# Antibody contacts on the Fes SH2 domain

The binder covered a patch on the SH2 domain of human tyrosine-protein kinase Fes/Fps where two strands and their connecting turn lay among several loops. A tryptophan and an aspartate formed the center of this surface, with histidines and exposed backbone groups beside them.

Target sequence: WYHGAIPRAEVAELLVHSGDFLVRESQGKQEYVLSVLWDGLPRHFIIQSLDNLYRLEGEGFPSIPLLIDHLLSTQQPLTKKSGVVLHRAV

Starting antibody Fv: VH: QVQLVQSGAEVKKPGSSVKVSCKASGYTFTDHNIHWVRQAPGQGLEWMGIIDPEDGDTYYNQRFKGRVTITADESTSTAYMELSSLRSEDTAVYYCARSNLLANALDYWGQGTLVTVSS VL: DIVMTQTPLSLSVTPGQPASISCRSSQSLVLSAGETFLHWYLQKPGQSPQLLIYKASDRFSGVPDRFSGSGSGTDFTLKISRVEAEDVGVYYCMQSYSRPPTFGQGTKLEIK

The predicted pose of the binder on its target:
């Protein structure tokens, strides 16, 4: 599911179904971005990196793979507001 | 109360363009995507495209790609759909509708705008 | 595109009797967690469509409990336990799983 530094525009062509996702690097900022198709459009979540932990809104994980595994296994929304749920790595 | 109010009916000639507005009220405009759906007389519903008003991102049904442009003006809480190179088969009622990001359903719809294309 | 097929295309019902409308998708609409991207709308004569059921079985706010939805995978059903005069119109199913979103052809419900 990791796609390196692909442009944001290319993400839209890789995500086909609701809940399809990938992880990429943001261009020029060396930040990781979780991109998920939801409600017909890609949604982009910056993965926060602080104190050697990776997180979206709350819980921190020692690695991005662990963060992704948690979101997949629990099927919990990525944020309170959106209801976005990860389904399939592209 | 959530409300989507569309611009009035239009009569157009083939080859021209039409731009339909959809003014939203009763909610935070940038919190929900806006879809456009049309319905030819006596026919079913056909999905045209979507916009996220927060960043202006769009996706269009390939049947209309190249002829449809969807925009949003956050300052007026208004979405727009423009259909160019009009043909007689574009005669339809055009609807805007709001999606619920929790359900991905179209929970509130505008009243519809009849666009008639005739020579 | 995912093709949505509704049956019947029309039905005529005596008031107070039940009605059932079927919707079949060309692909599964269910996520691994059981989330279902299938929704039902009613378009009353001269009106815009209105949401009835979302996620196959959840009633939208203000929708009477005589409306219910069920199904999973590719087969979905909308049921009206007791049809009333105000229920006349055209019913559409819609999938929001794959883009573009697509609608069924519609089912026209009339009162005898």
């Amino acid at each position: 599911w990791y796609h390196g530094a692909i442009p944001r525009a290319e993400v839209a062509e890789l995500l086909v179904h609701s809940g399809d996702f990938l992880v990429r690097e943001s261009q020029g900022k060396q930040e990781y971005v979780l991109s998920v198709l939801w409600d017909g459009l890609p949604r982009h979540f910056i993965i926060q990196s602080l104190d050697n932990l990776y997180r979206l809104e709350g819980e921190g994980f020692p690695s991005i793979p662990l963060l992704i595994d948690h979101l997949l296994s629990t099927q919990q929304p990525l944020t309170k507001k959106s209801g976005v749920v990860l389904h399939r790595a592209v | 109360q959530v409300q989507l109010v569309q611009s009035g009916a239009e009569v157009k000639k083939p080859g021209s363009s039409v731009k339909v507005s959809c003014k939203a009220s009763g909610y935070t405009f940038t919190d929900h995507n806006i879809h456009w759906v049309r319905q030819a007389p006596g026919q079913g519903l056909e999905w045209m495209g979507i916009i996220d008003p927060e960043d202006g991102d769009t996706y269009y049904n390939q049947r209309f790609k190249g002829r449809v442009t969807i925009t949003a003006d956050e300052s007026t809480s208004t979405a727009y759909m423009e259909l160019s190179s009009l043909r007689s088969e574009d005669t339809a009622v055009y609807y805007c509708a709001r999606s619920n990001l929790l359900a991905n359903a179209l929970d509130y719809w505008g009243q519809g705008t009849l666009v008639t294309v005739s020579s | 595109d995912i093709v949505m097929t509704q049956t019947p295309l029309s039905l005529s019902v005596t008031p107070g009797q039940p009605a059932s409308i079927s919707c079949r998708s060309s692909q599964s609409l269910v996520l691994s967690a059981g989330e279902t991207f299938l929704h039902w709308y009613l378009q009353k004569p001269g009106q815009s469509p209105q949401l009835l059921i979302y996620k196959a079985s959840d009633r939208f706010s203000g929708v009477p409990d005589r409306f219910s939805g069920s199904g999973s995978g590719t087969d979905f059903t909308l049921k009206i336990s007791r049809v009333e005069a105000e229920d006349v119109g055209v019913y559409y199913c819609m999938q929001s799983y794959s883009r573009p979103p697509t609608f069924g052809q519609g089912t026209k419900l009339e009162i005898k």

Nothing here was measured, and every structure and outcome was a computed prediction. Binder residues are marked HC for the heavy chain or LC for the light chain, and unmarked residues belong to the target. Numbering runs sequentially along each chain.

At the start, HC Asn33 and HC Ser99 hydrogen-bonded to Asp39, while HC Leu101, HC Asn104, LC Leu31 and LC Phe37 surrounded Trp38. CDR-L3 ran alongside His17 and Ser18. Each mutant was made from the parent sequence, meaning the best design up to that point, and compared with it.

## The CDR loops around Trp38 and Asp39

LC S32N replaced a CDR-L1 serine that grazed Gln75 and His87. With asparagine present, the binder's predicted hold on the target stayed about the same, and the parent sequence was kept. The new side chain only brushed His87, so it apparently added nothing useful.

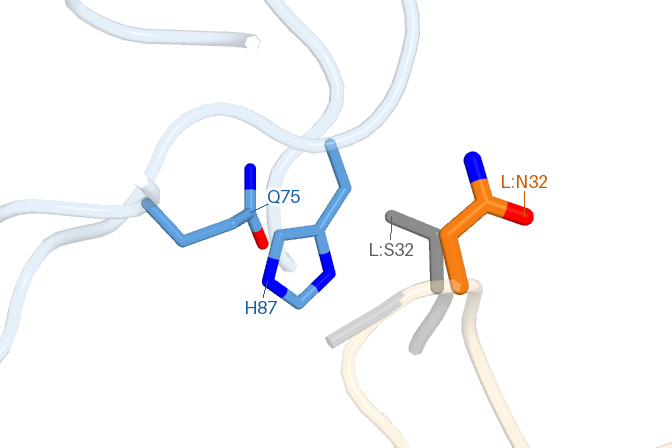
LC S32N is shown with the old side chain in gray, the new one in orange, and target Gln75 and His87 in blue. The close-ups each come from a single predicted structure, whose polar contacts are dashed; only those that persist from model to model count as bonds in the text.

The next mutant combined HC L102M and N104R with LC A33S and F37L. HC Leu102 had skimmed Lys81 through Gly83, HC Asn104 had hydrogen-bonded to Trp38, LC Ala33 had met Gln75, and LC Phe37 had covered Ser18 and Trp38. Upon these substitutions, the complex was predicted to form far less readily, and they were dropped. No reliable pose emerged, so contacts could not explain the loss.

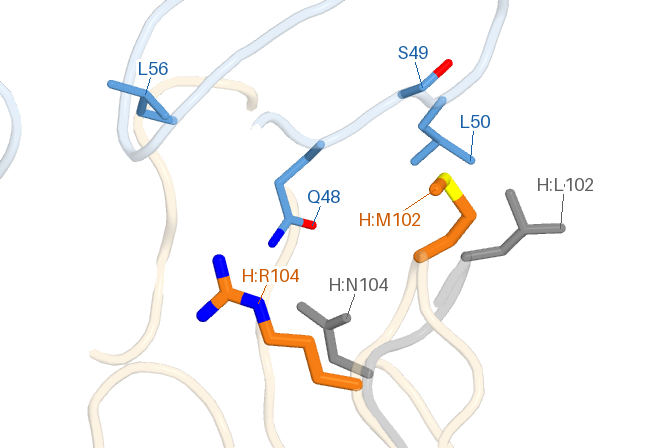
HC L102M and N104R are shown with target Gln48, Ser49, Leu50 and Leu56, the old binder overlaid on the new pose.

HC I50H and N104H were tried with LC L31N and R99F. HC Ile50 had rested on Asp39 and Leu41, HC Asn104 and LC Leu31 had touched Trp38, and LC Arg99 had hydrogen-bonded to the backbone of Ala12 and Gly40. Next to the parent sequence, this mutant was predicted to bind far worse and was discarded. Its placement was uncertain. Phenylalanine cannot make arginine's side-chain hydrogen bonds, which was one possible cause among several.

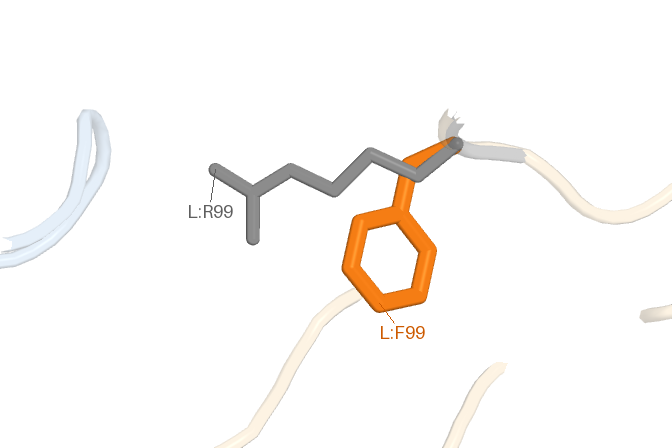
LC R99F is shown with the old binder overlaid on the new pose and no target residue near enough to draw.

Another mutant carried HC I51Y and Y59L with LC Q27N and Y97Q. The HC residues had lightly touched Leu41 and LC Gln27 had grazed His17, while LC Tyr97 lay against His17 and bonded to Ser18 through its backbone. With these changes present, the modelled hold loosened greatly, and none was kept. There was no dependable pose, although losing the aromatic ring beside His17 may have contributed.

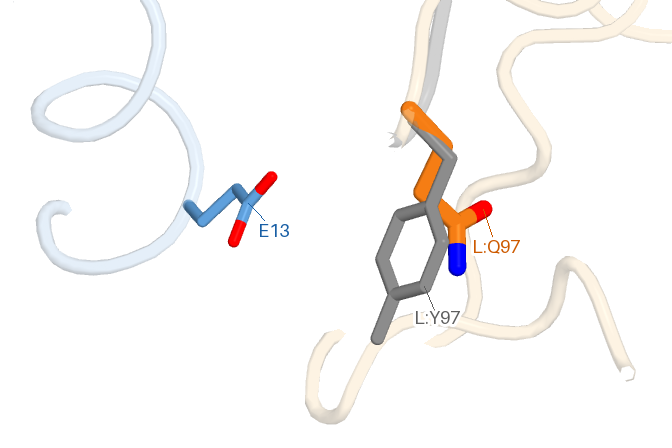
LC Y97Q is shown with target Glu13, the old binder overlaid on the new pose.

HC I50N changed only the CDR-H2 isoleucine that rested on Asp39 and Leu41. Upon substitution, the modelled complex formed about as readily, and isoleucine stayed. Asparagine kept the Leu41 contact and hydrogen-bonded to the Asp39 backbone, suggesting an even trade of nonpolar contact for a polar one.

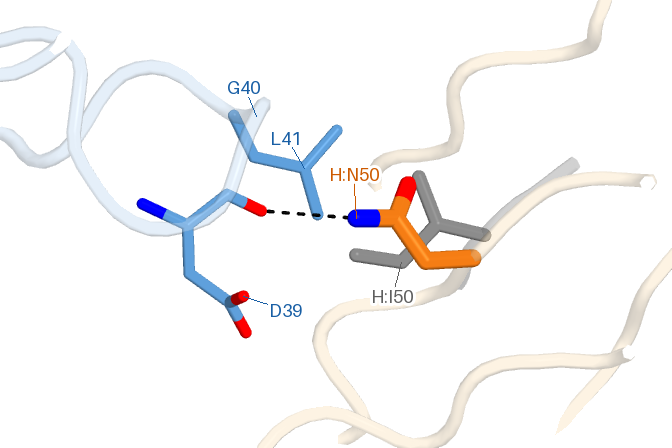
HC I50N is shown with target Asp39, Gly40 and Leu41.

HC D57L, L101W and L102W came with LC L31N. HC Asp57 and HC Leu102 had made only glancing contacts, whereas HC Leu101 had lain against Asp39 and Arg43, and LC Leu31 against Trp38 and His87. Compared with the parent sequence, predicted binding was far worse, and the mutant was set aside. It had no trustworthy pose. The tryptophans may have crowded CDR-H3, or Trp38 may have lost useful nonpolar cover from LC Leu31.

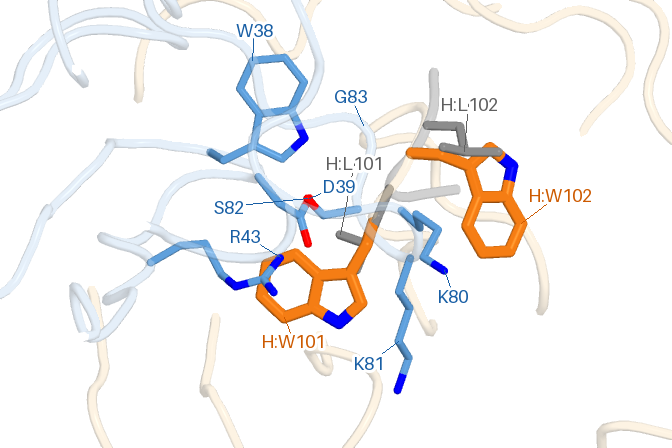
HC L101W and L102W are shown with target Trp38, Asp39, Arg43 and Lys80 through Gly83.

HC L101E and A103R were combined with LC Y97F and S98K. HC Leu101 had sat against Asp39 and Arg43, HC Ala103 had lacked a stable contact, and the LC residues had bordered His17. With this set present, the predicted hold weakened sharply, so the parent sequence stood. The pose was unresolved, but repulsion between the new glutamate and Asp39 was a plausible contributor.

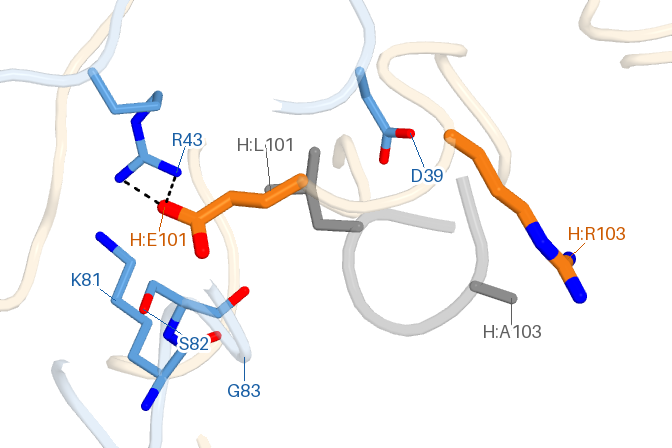
HC L101E and A103R are shown with target Asp39, Arg43 and Lys81 through Gly83.

## The Gln75 and His87 edge and the neighboring center

LC S32L returned to the CDR-L1 serine that scarcely reached Gln75 and His87. Upon this substitution, the complex was predicted to form more readily, and the mutant became the parent sequence. Leucine settled against both residues, and its backbone hydrogen-bonded to His87. Since the similarly sized asparagine had not helped, the gain probably depended on a nonpolar side chain fitting against the histidine ring and the glutamine.

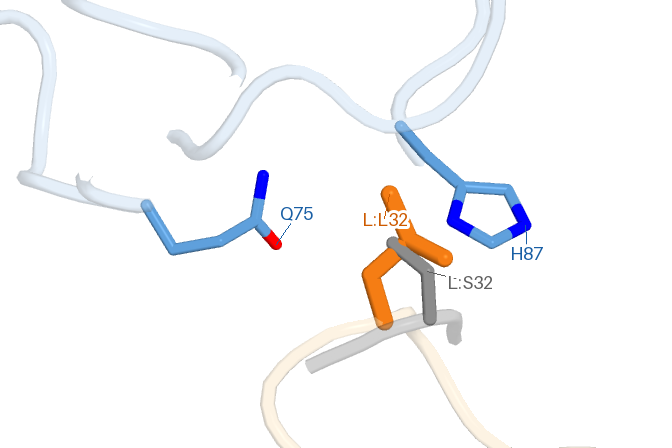
LC S32L is shown with target Gln75 and His87.

HC Y59N and N104Y were then tried with LC L32H and R99S. HC Tyr59 had grazed Gly40 and Leu41, HC Asn104 had touched Asp39, and LC Leu32 had spanned Gln75 and His87. LC Arg99 had bonded to the backbone of Ala12, Leu15 and Gly40. Next to the parent sequence, the mutant was computed to bind far worse and was rejected. No pose was convincing, and removing both the leucine's fit and the arginine's bonds may have been too costly.

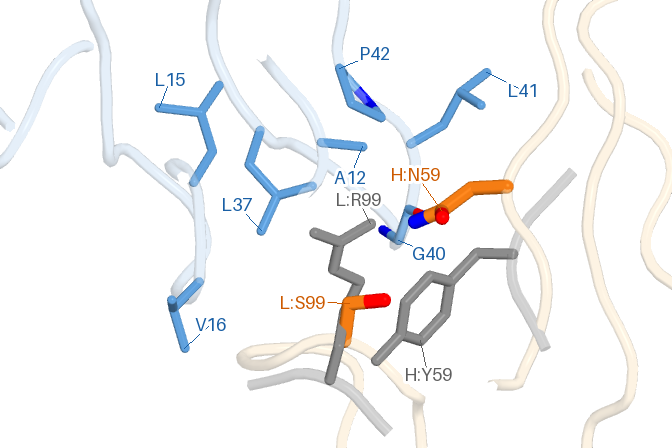
LC R99S and HC Y59N are shown with target Ala12, Leu15, Val16, Leu37 and Gly40 through Pro42.

HC D52W, L101F and N104M were joined by LC Q27E. HC Asp52 had brushed Leu41, the CDR-H3 residues had leaned on Asp39, and LC Gln27 had brushed His17. With these present, the predicted hold remained about level, and they were not adopted. HC Trp52 reached Arg43, HC Phe101 kept the leucine's contacts, and HC Met104 added Ser18 and Trp38. Contacts lost at HC Ile50, LC Phe37 and LC Arg99 may have offset those gains.

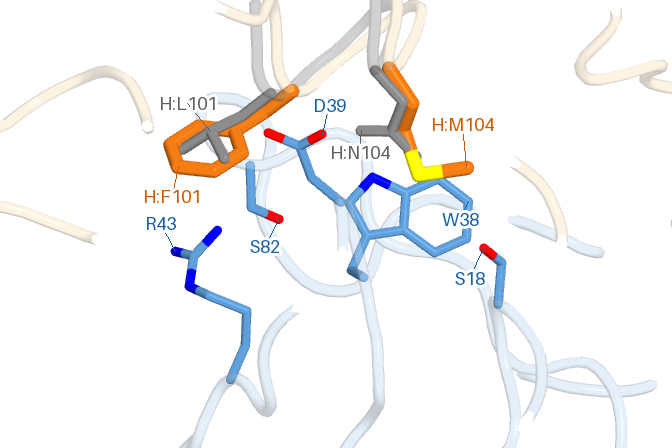
HC L101F and N104M are shown with target Ser18, Trp38, Asp39, Arg43 and Ser82.

HC N104M appeared again, now with LC V30L, F37L and Y97F. HC Asn104 had touched Asp39, LC Val30 had grazed His87, LC Phe37 had covered Ser18 and Trp38, and LC Tyr97 had lain along His17 and Ser18. Upon these changes, the modelled complex formed more readily, and all four entered the parent sequence.

HC Met104 lay against Trp38 and Asp39, while the smaller LC Leu37 withdrew from Trp38. LC Phe97 kept the backbone bonds to Ser18 and also met His87, and LC Arg99 gained a backbone bond to Val16. Flexible, nonpolar methionine may have suited the tryptophan ring in these rearranged surroundings, but no substitution could be credited alone.

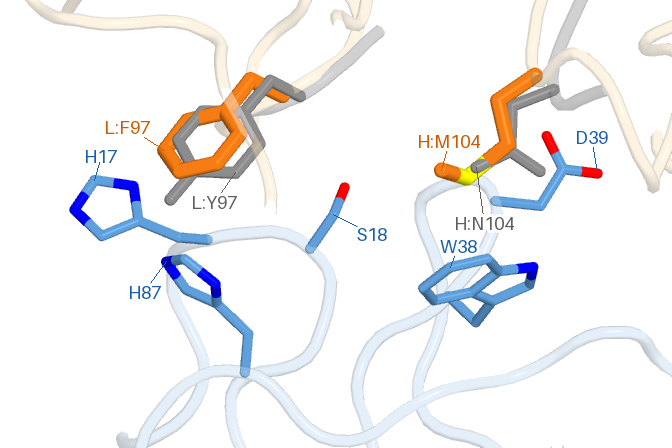
LC Y97F and HC N104M are shown with target His17, Ser18, Trp38, Asp39 and His87.

HC L101M and M104R were combined with LC A33N and E35D. Both HC residues had engaged Trp38 and Asp39, LC Ala33 had touched Gln75 and bonded to it through its backbone, and LC Glu35 had no lasting contact. Beside the parent sequence, this mutant was predicted to bind about equally well and was not kept. HC Met101 reached Arg43 and Ser82, HC Arg104 preserved the methionine's contacts, and LC Asn33 added Val85. CDR-L3 lost some bonding to Ser18, perhaps cancelling any benefit.

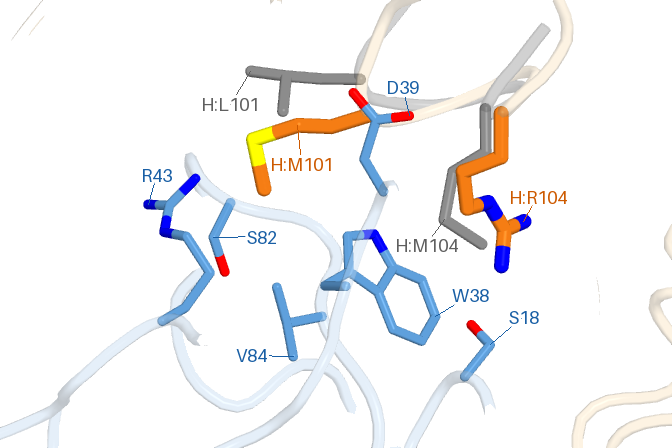
HC L101M and M104R are shown with target Ser18, Trp38, Asp39, Arg43, Ser82 and Val84.

LC A33Q lengthened the CDR-L1 residue that sat against Gln75. With glutamine present, the expected hold was essentially unchanged, and alanine remained. The backbone bond to Gln75 persisted, but the longer side chain found no new partner, which probably explained the lack of gain.

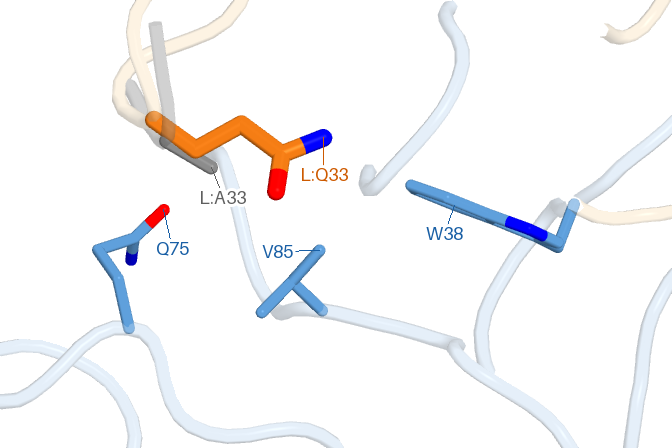
LC A33Q is shown with target Trp38, Gln75 and Val85.

## The His17 loop and the wider interface

LC L30V, A56V, F97Y and S98A formed the next mutant. LC Leu30 had skimmed His87, LC Ala56 had no stable contact, LC Phe97 had touched both histidines, and LC Ser98 had grazed Val16 and His17. Upon substitution, the complex was predicted to form about as readily, leaving the parent sequence in place. LC Tyr97 hydrogen-bonded to His87 and LC Ala98 rested on His17. Either aromatic ring therefore seemed acceptable at LC position 97.

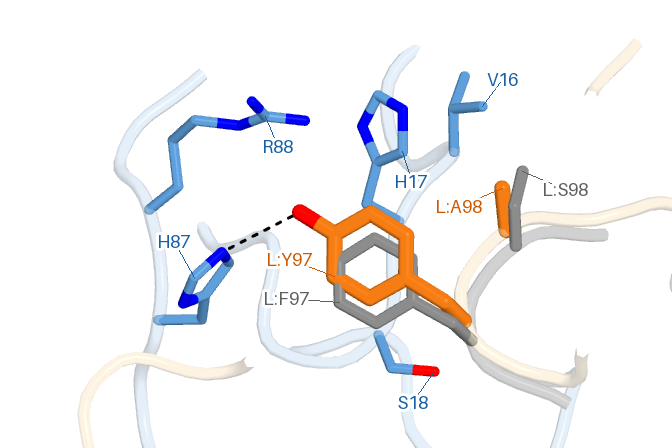
LC F97Y and S98A are shown with target Val16, His17, Ser18, His87 and Arg88.

HC D57V and S99D came with LC Q27H and L32S. HC Asp57 and LC Gln27 had made marginal contacts, HC Ser99 had hydrogen-bonded to Asp39, and LC Leu32 had fitted against Gln75 and His87. Relative to the parent sequence, predicted binding was far worse, and the set was dropped. No pose could be trusted. The mutant undid the helpful leucine and put an acid where Asp39 had found a partner, and either change could have hurt.

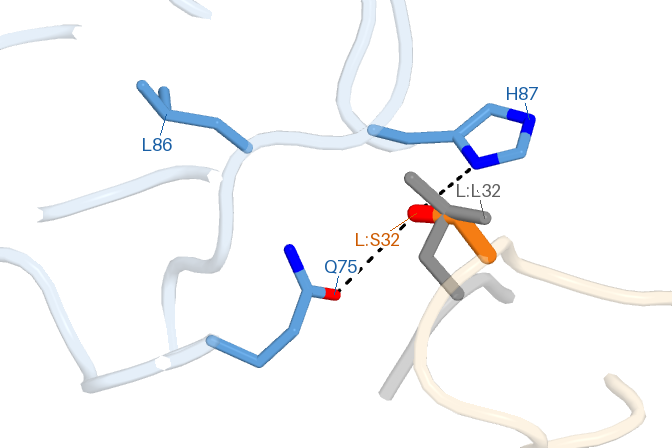
LC L32S is shown with target Gln75, Leu86 and His87.

LC A33N, now on its own, replaced the alanine beside Gln75. With asparagine present, the predicted hold tightened slightly, and the substitution was carried forward. LC Asn33 kept the Gln75 contacts and also touched Val85. Neither alanine nor glutamine had made that contact, so it was a likely source of the small gain.

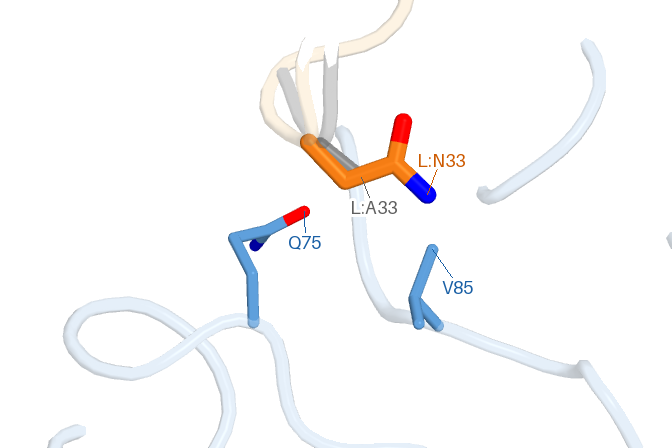
LC A33N is shown with target Gln75 and Val85.

HC L101M, L102E, A103R and M104P rewrote a stretch of CDR-H3. HC Leu101 and HC Met104 had engaged Trp38 and Asp39, HC Leu102 had brushed Gly83, and HC Ala103 had no persistent contact. Upon these changes, the modelled complex formed about as readily, and the parent sequence was retained. HC Met101 spread across Trp38, Arg43, Ser82 and Val84, and HC Glu102 met Lys81 and Ser82. HC Pro104 no longer reached Trp38, possibly balancing those additions.

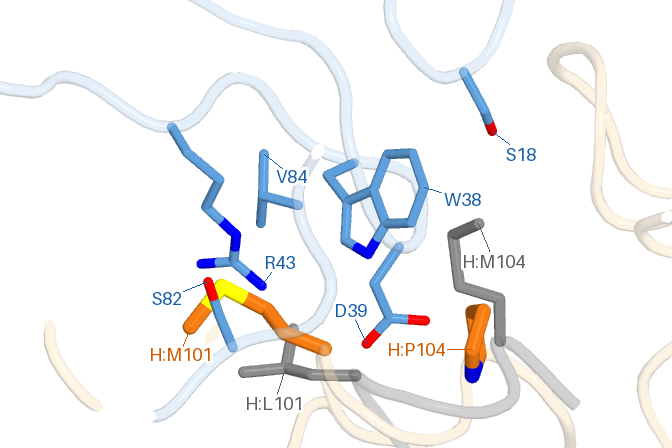
HC L101M and M104P are shown with target Ser18, Trp38, Asp39, Arg43, Ser82 and Val84.

HC E54D shortened a CDR-H2 acid that had no regular contact with the target. Next to the parent sequence, the mutant was predicted to bind about equally well, and glutamate stayed. Aspartate also found no partner, so the swap presumably changed little that mattered.

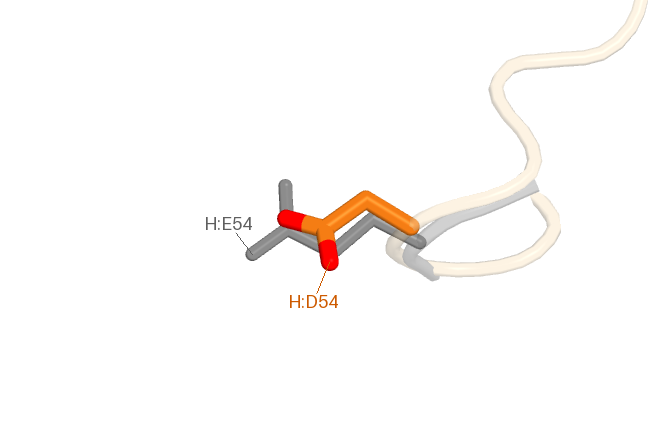
HC E54D is shown with no target residue near enough to draw.

HC N100S and L102E were combined with LC D58N and S98G. HC Asn100 had grazed Asp39, HC Leu102 had grazed Gly83, LC Asp58 had lacked a stable contact, and LC Ser98 had skimmed Val16 and His17. With these present, the predicted hold tightened, and all were kept. None of the new residues made a firm contact, although LC Gln27 gained a hydrogen bond to His17 and LC Arg99 settled against Gly40. Glycine may have let CDR-L3 adjust, but the contacts did not identify a cause.

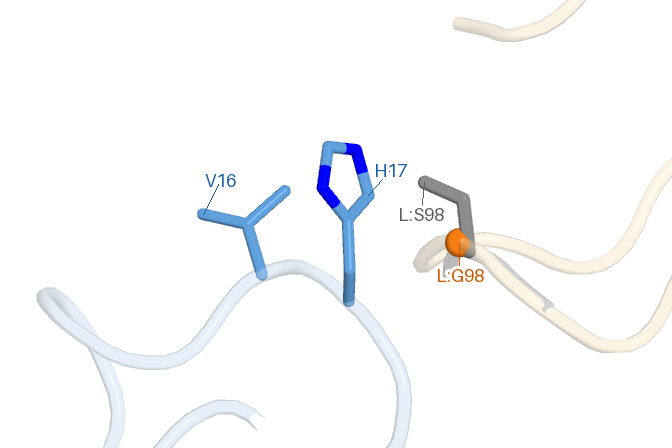
LC S98G is shown with target Val16 and His17.

## The whole interface

That mutant was the best design overall, predicted to bind far better than the start, with moderate confidence in its modelled interface. It carried HC N100S, L102E and N104M, together with LC V30L, S32L, A33N, F37L, D58N, Y97F and S98G.

Final Fv: VH: QVQLVQSGAEVKKPGSSVKVSCKASGYTFTDHNIHWVRQAPGQGLEWMGIIDPEDGDTYYNQRFKGRVTITADESTSTAYMELSSLRSEDTAVYYCARSSLEAMALDYWGQGTLVTVSS VL: DIVMTQTPLSLSVTPGQPASISCRSSQSLLLLNGETLLHWYLQKPGQSPQLLIYKASNRFSGVPDRFSGSGSGTDFTLKISRVEAEDVGVYYCMQSFGRPPTFGQGTKLEIK

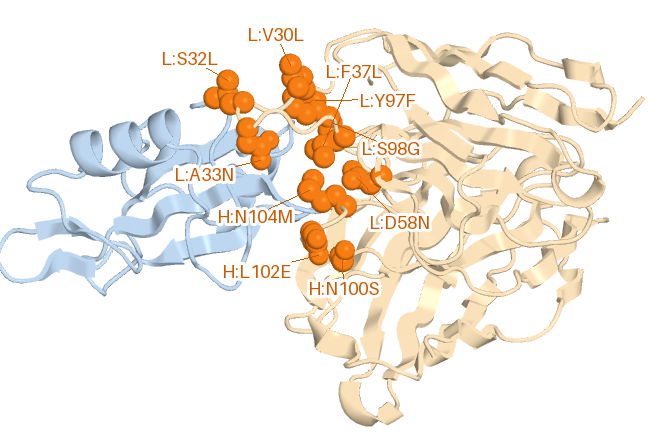
The final complex is shown with the target in pale blue, the binder in pale orange, and side chains that differ from the start as orange spheres.

At the center, the predictions favored neutral hydrogen-bond donors for Asp39, supplied by HC Asn33 and HC Ser99, and nonpolar cover for Trp38 from HC Leu101, HC Met104 and LC Leu31. In some combinations, HC position 101 also accepted methionine or phenylalanine, and HC position 104 accepted arginine or proline.

Along the edge, they favored leucine at LC position 32 against Gln75 and His87 and, slightly, asparagine at LC position 33. These were the only gains traced to single substitutions. Near His17, the preferred designs kept an aromatic ring at LC position 97, backbone bonds from LC positions 96 and 97 to Ser18, and LC Arg99 reaching the target backbone.

The predictions argued against replacing LC Arg99, putting asparagine at LC position 31 or glutamine at LC position 97, and placing acids near Asp39 at HC positions 99 and 101. Each of those changes appeared only alongside others, so these warnings were less certain than the preference for LC Leu32.